User: A methionine near the target's C terminus rests against both CDR1 and the framework of my nanobody. The target is a DNA-binding FrmR family transcriptional regulator.

Target: MTTQPHTPTQATTAAPTRGYTATKDQLLTRIRRIEGQVRGIEKMVEDDRYCIDVLTQISAIQAALDKVGLGLLDGHARHCMHEGAEQGRSDQMATEMMAAVGRLMKRG

Starting nanobody: EVQLVESGGGLVQPGRSLTLSCAASGFTVSNALLGWYRQAPGKQRELVAAILERGTLGADSVKGRFTISRDNAKNSIYLQMNSLRPEDTALYYCAALDDSTSARYWGQGTQVTVSS

Predicted starting complex, target first:
Amino acid sequence: MTTQPHTPTQATTAAPTRGYTATKDQLLTRIRRIEGQVRGIEKMVEDDRYCIDVLTQISAIQAALDKVGLGLLDGHARHCMHEGAEQGRSDQMATEMMAAVGRLMKRG
Amino acid sequence: EVQLVESGGGLVQPGRSLTLSCAASGFTVSNALLGWYRQAPGKQRELVAAILERGTLGADSVKGRFTISRDNAKNSIYLQMNSLRPEDTALYYCAALDDSTSARYWGQGTQVTVSS
Repeated sequence: MTTQPHTPTQATTAAPTRGYTATKDQLLTRIRRIEGQVRGIEKMVEDDRYCIDVLTQISAIQAALDKVGLGLLDGHARHCMHEGAEQGRSDQMATEMMAAVGRLMKRG
Repeated sequence: EVQLVESGGGLVQPGRSLTLSCAASGFTVSNALLGWYRQAPGKQRELVAAILERGTLGADSVKGRFTISRDNAKNSIYLQMNSLRPEDTALYYCAALDDSTSARYWGQGTQVTVSS
């Protein structure tokens, strides 16, 4: 599942990255879990569960989506640093990144 | 409980430098998406700098003049502002998205006035 374990840097592989740094496989796993959480909300509504309990689950889903957003932002930043520096588009890519950061900061 | 407290604002002459500080409590800055915003009277709030895991970003309006940084030991973030211009006059806020809770926090702001 890791993209490239050429040699174990250390015995611990426990989330050595920050909470928003993620590989494609990690992002997809989080998204699939979010799909299940949404289906869970559907069932809670069908079962007439207490509205505060449903809202709590909605908040959990929002937090999970933020982690996906942070992972995407980190991956995009890596791509921009490689491509922008090489192609002379650093200013445009930085502007796009600032807009993306702004959108993520405003949610919630 | 959670607080972001800015300091270091003031009145400065054009061309001078100023360092803003933002002390965080109630969460750990090391795992947060961090930024500095500013708002001039009658204008919309503008993100001027941000810290990402792999680097920092600055808005075009402050390109090359402002640098955001983080001190994990002091649980603080900073904005170094060089070559200040009158158009940098604004109320400056630090902001954070705490990765562990997905909560967004905003400071009260510190005023920076650049004038002769």

How do they fit together?

Reply: Numbering each chain sequentially, that methionine is Met105. It forms a hydrophobic patch with target Leu70, Met98, Val101 and Leu104, covered largely by binder leucines. All structures and outcomes here are computed by a prediction model, not measured in an assay. Each step is compared with the template, the best design so far.

User: What do L52F and R104M do to complex formation?

Reply: It is predicted to be disfavoured, so the template stays. Binder Leu52 in CDR2 only grazes the target, while Arg104 in CDR3 forms a salt bridge with target Asp66 and hydrogen bonds to the backbone of target Leu104 and Arg107. Methionine cannot replace those bonds, a plausible cost, though the variant has no reliable pose.

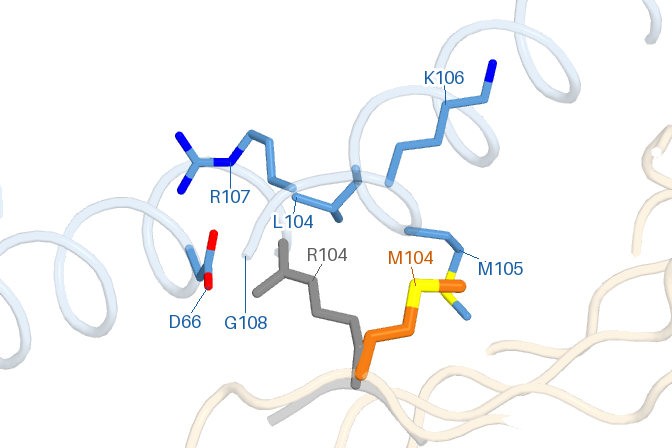
R104M overlaid on the template's pose near target Asp66 and Arg107, with the old side chain gray, the new one orange and target residues blue. These views use one predicted model apiece and draw its polar contacts as dashes; the text counts only contacts that most of the models share.

User: Can I order L52I with S102D without losing binding?

Reply: Yes, predicted binding holds about steady, though neither is carried forward. Binder Ile52 settles against target Tyr20. Binder Asp102 trades serine's hydrogen bond to target Asp66 for a salt bridge with Lys67, while packing on target Leu70 is lost elsewhere. These changes may cancel.

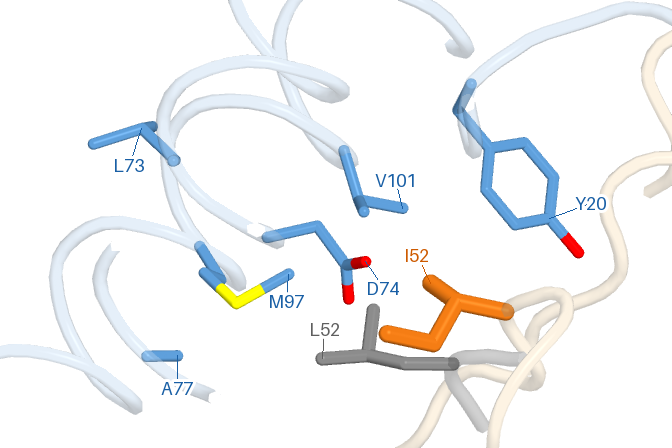
L52I with target Tyr20, Leu73, Ala77 and Met97.

User: Characterise the binding outcome of E53R with S102A.

Reply: Predicted binding improves, and this becomes the template. Binder Glu53 hydrogen bonds to target Tyr20 and Thr21 but lies near the negative Asp74. Arg53 gives up those bonds and just brushes Asp74, so relief of repulsion may help. Binder Ala102 keeps serine's packing on target Ala63 and Asp66 without its hydrogen bond. Neither substitution can be credited alone.

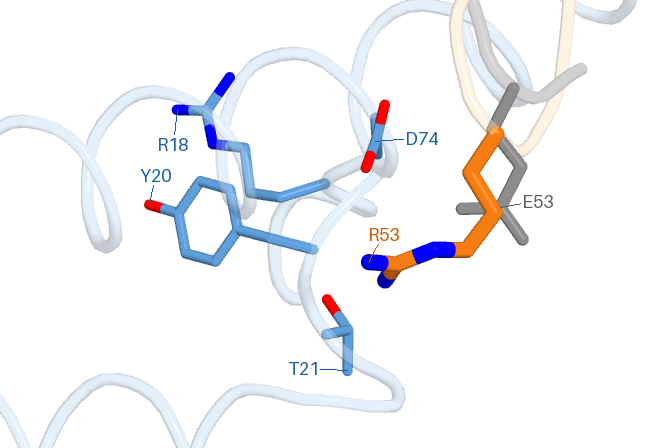
E53R with target Arg18, Tyr20, Thr21 and Asp74.

User: Predict how G58I, L97V and R104G affect complex formation.

Reply: It is predicted to be strongly disfavoured, and none is kept. No dependable pose emerges, but glycine cannot make binder Arg104's salt bridge. Valine may fall short of target Leu70 and Leu104, which binder Leu97 covers, and isoleucine adds bulk near target Met98.

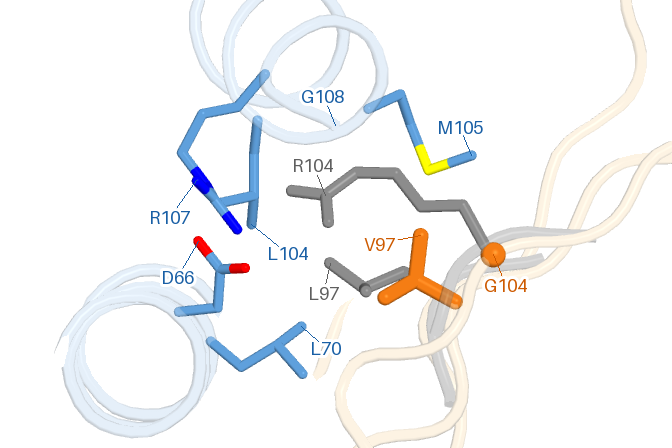
R104G and L97V overlaid on the template's pose, with target Asp66, Leu70 and Leu104.

User: Is D99Q with R104I safe to order?

Reply: No, binding is expected to drop sharply, so the template stands. Binder Asp99 lies against target Leu70, and where glutamine would sit is uncertain. Isoleucine offers neither a charge for target Asp66 nor side-chain hydrogen bonds for the helix backbone, which may explain the loss.

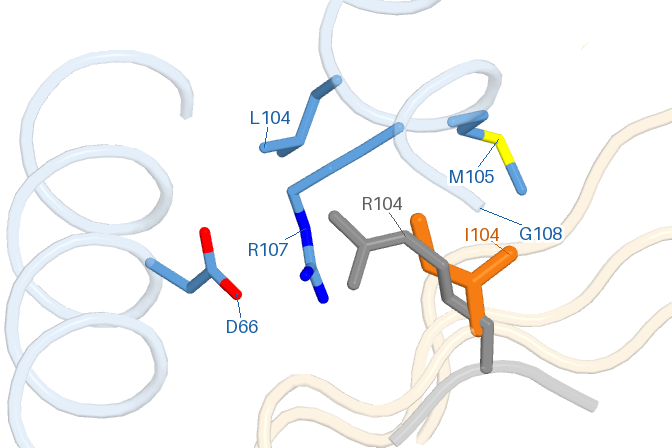
R104I with target Asp66, Leu104 and Met105.

User: How would you characterise L33F with R53H?

Reply: Severely impaired binding is predicted, and both are dropped. Binder Leu33 in CDR1 nestles among target Leu70, Val101 and Met105, where a rigid ring may not fit. Histidine also largely removes the positive charge beside target Asp74. Without a trustworthy pose, both explanations are tentative.

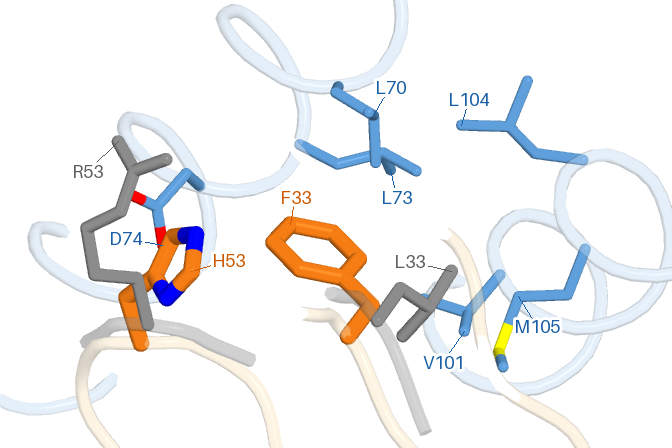
L33F and R53H with target Leu70, Asp74, Val101 and Met105.

User: What happens to complex formation with S100M and R104E?

Reply: The prediction strongly disfavours it, leaving the template unchanged. Binder Ser100 bonds to target Lys67 through its backbone, which methionine could in principle preserve. Glutamate would face target Asp66 with a like charge, the likelier problem, although the new contacts are unresolved.

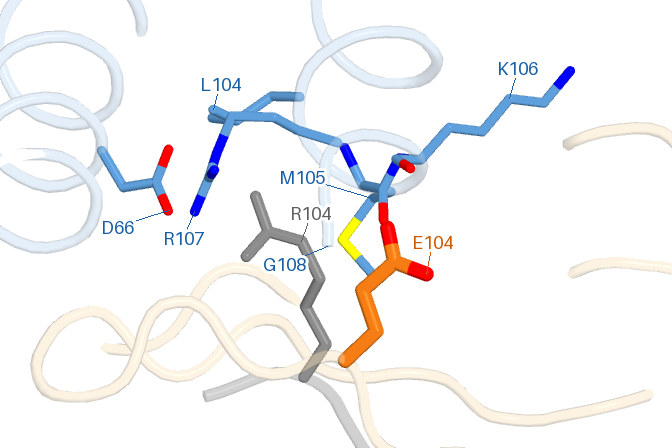
R104E overlaid on the template's pose, with target Asp66, Met105 and Arg107.

User: Can I order R53K with A102N without worrying about binding?

Reply: No, predicted binding drops, so neither is kept. Lysine retains the charge near target Asp74, while asparagine puts a larger, polar group where binder Ala102 meets target Ala63 and Asp66. Crowding is possible, but the variant cannot be placed well enough to tell.

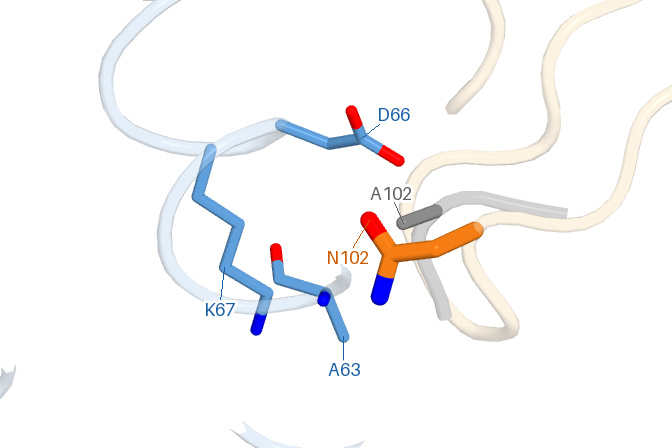
A102N with target Ala63, Asp66 and Lys67.

User: Characterise L57Y with R104V.

Reply: Modelled binding is greatly impaired, and the template stays. Binder Leu57 in CDR2 covers target Ala94, Met97 and Met98, where tyrosine may be too bulky. Valine cannot reproduce binder Arg104's polar bonds. No convincing pose separates these possibilities.

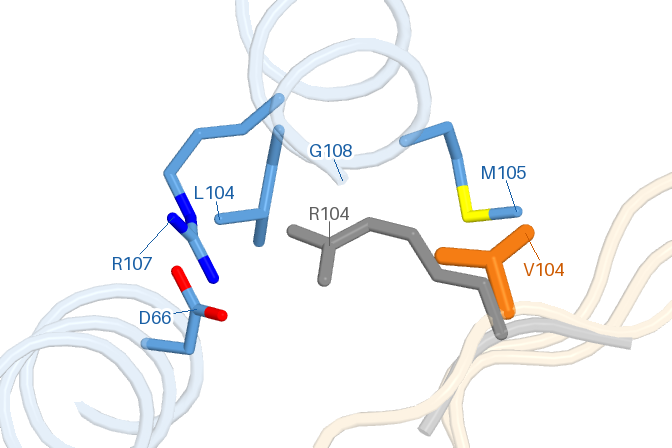
R104V overlaid on the template's pose, with target Asp66, Leu104 and Met105.

User: Predict the effect of L33V and L52W on complex formation.

Reply: It is predicted to be disfavoured, so both are set aside. Binder Trp52 presses against target Ala77 and Met97, which leucine only skims. However, binder Val33 loses target Leu70 and Val101, keeping just Met105. The shorter side chain may cost more than the ring adds.

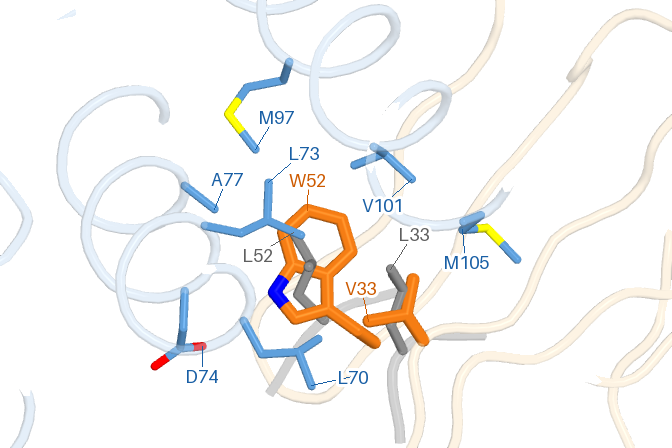
L33V and L52W with target Leu70, Ala77, Met97, Val101 and Met105.

User: Could I order R54E with A102S and keep binding?

Reply: Yes, binding is expected to stay about level, and the template is unchanged. Binder Glu54 turns a like-charge pairing with target Arg78 into a salt bridge, and binder Ser102 regains its hydrogen bond to target Asp66. Binder Ser100 loses its bond to target Lys67, but the contacts do not fully explain the tie.

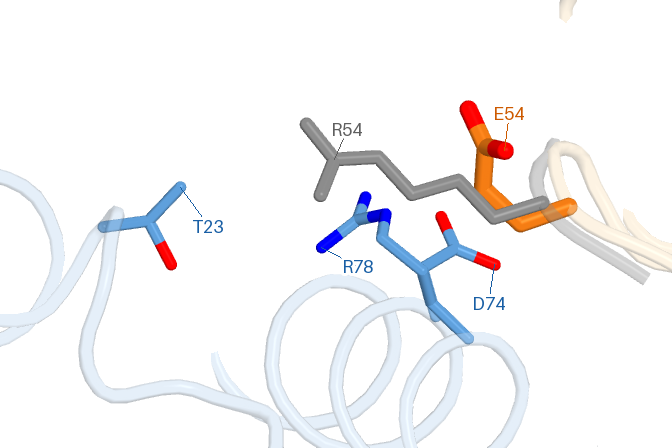
R54E with target Thr23, Asp74 and Arg78.

User: What is the binding outcome of T56S with L97F?

Reply: Improved binding is predicted, and both enter the template. Binder Phe97 keeps target Leu70 and exchanges Leu104 for Asp66. Binder Leu33 now reaches target Leu104, and binder Arg104 and Trp106 lean on target Met105. Better coverage of the patch may help. Binder position 56 makes no lasting contact either way, though an indirect effect is possible.

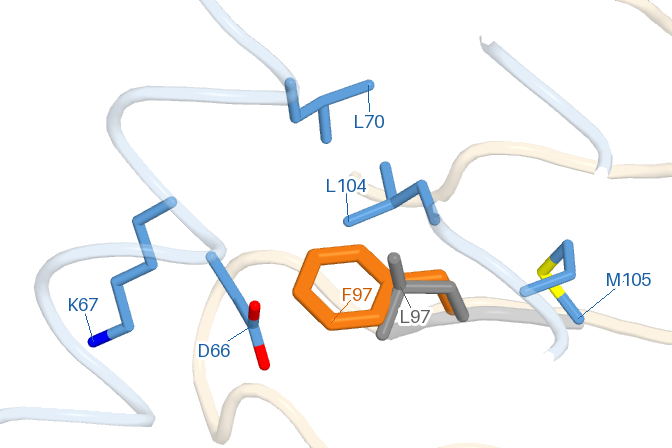
L97F with target Asp66, Leu70, Leu104 and Met105.

User: How do R54P, F97L and D99R affect complex formation?

Reply: It is predicted to be favoured, making this the template. Binder Pro54 removes a positive charge beside target Arg78 and fits against Ala77, Arg78 and Met81. Binder Arg99 still touches target Leu70 and adds a salt bridge to Asp74, while binder Leu97 returns to target Leu104. Charge matching and broader packing may both contribute.

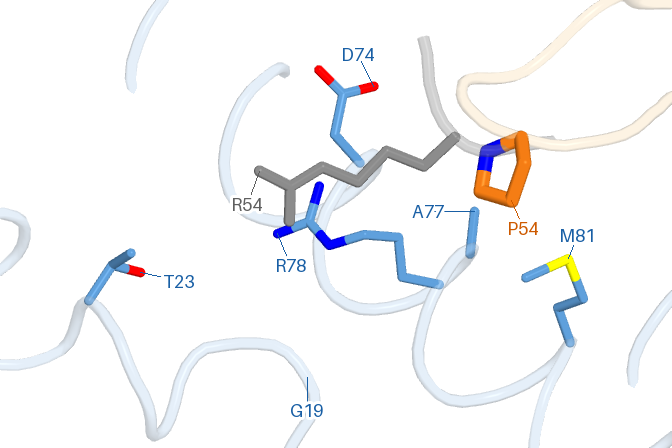
R54P with target Ala77, Arg78 and Met81.

User: Can I order L33V with A102N without risking binding?

Reply: No, computed binding falls steeply, so neither stays. Binder Val33 holds target Met105 but loses Leu70, Leu73 and Val101, again suggesting too little reach. Binder Asn102 gains a hydrogen bond to target Asp66 but leaves Ala63. Binder Leu52 also shifts from target Ala77 and Met97 to Val101.

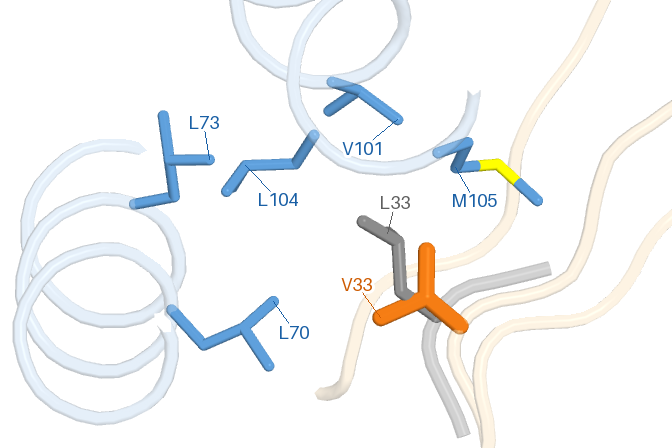
L33V with target Leu70, Leu73, Val101 and Met105.

User: Characterise binding with L33F and R53T.

Reply: It is predicted to be badly impaired, and the template holds. The pose is uncertain, but phenylalanine may crowd the space binder Leu33 fills, and threonine lacks binder Arg53's length and charge beside target Asp74.

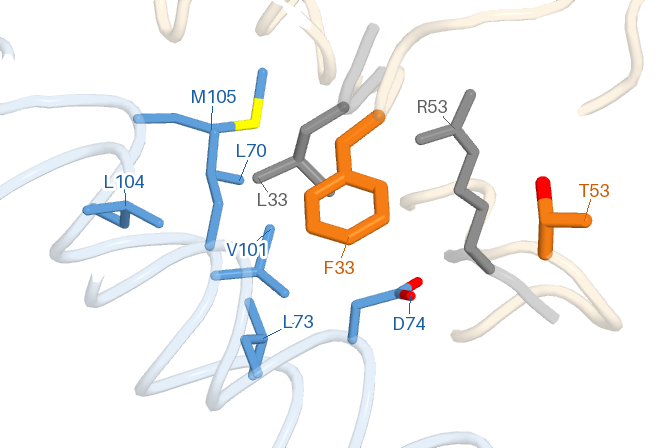
L33F and R53T with target Leu70, Leu73, Asp74 and Val101.

User: Predict complex formation with L57G, D98N and R104H.

Reply: It is predicted to be heavily disfavoured, so none is adopted. Glycine removes the side chain covering target Ala94, Met97 and Met98, and the shorter, mostly neutral histidine probably cannot bridge to target Asp66. Binder Asp98 has only a glancing contact with target Leu70. The variant's own contacts remain unclear.

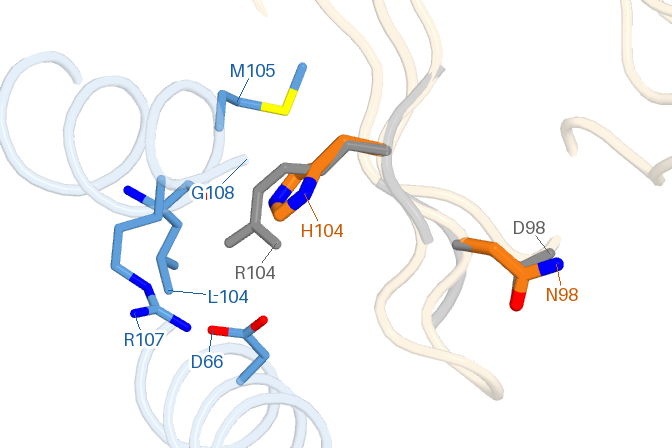
R104H and D98N overlaid on the template's pose, with target Asp66, Leu104 and Arg107.

User: Which design ranks highest overall?

Reply: The one carrying E53R, R54P, T56S, D99R and S102A. Its predicted binding is far better than the start's, with moderate confidence in the interface.

Final nanobody: EVQLVESGGGLVQPGRSLTLSCAASGFTVSNALLGWYRQAPGKQRELVAAILRPGSLGADSVKGRFTISRDNAKNSIYLQMNSLRPEDTALYYCAALDRSTAARYWGQGTQVTVSS

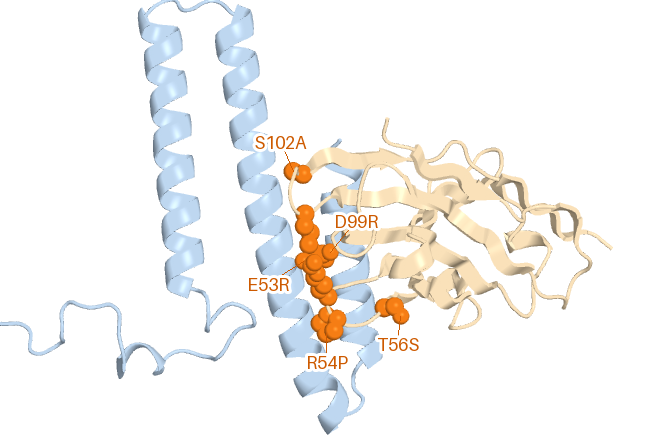
The final complex, with the target pale blue, the binder pale orange and side chains that differ from the start as orange spheres.

User: What does this target want from a binder?

Reply: The predictions favour hydrophobic cover for its helices: binder Leu33 on target Leu70, Leu73, Val101 and Met105, binder Leu47 and Leu57 around target Met98, and leucine or phenylalanine at binder position 97. Around that core, they favour binder Arg104 facing target Asp66, binder Arg53 and Arg99 beside target Asp74, binder Pro54 against target Arg78, and a small residue at binder position 102.

They argue against resizing binder Leu33, replacing binder Leu57 or Arg104, or putting asparagine at binder position 102. Every such variant ranks lower, although each carries other substitutions, so individual effects remain inferences.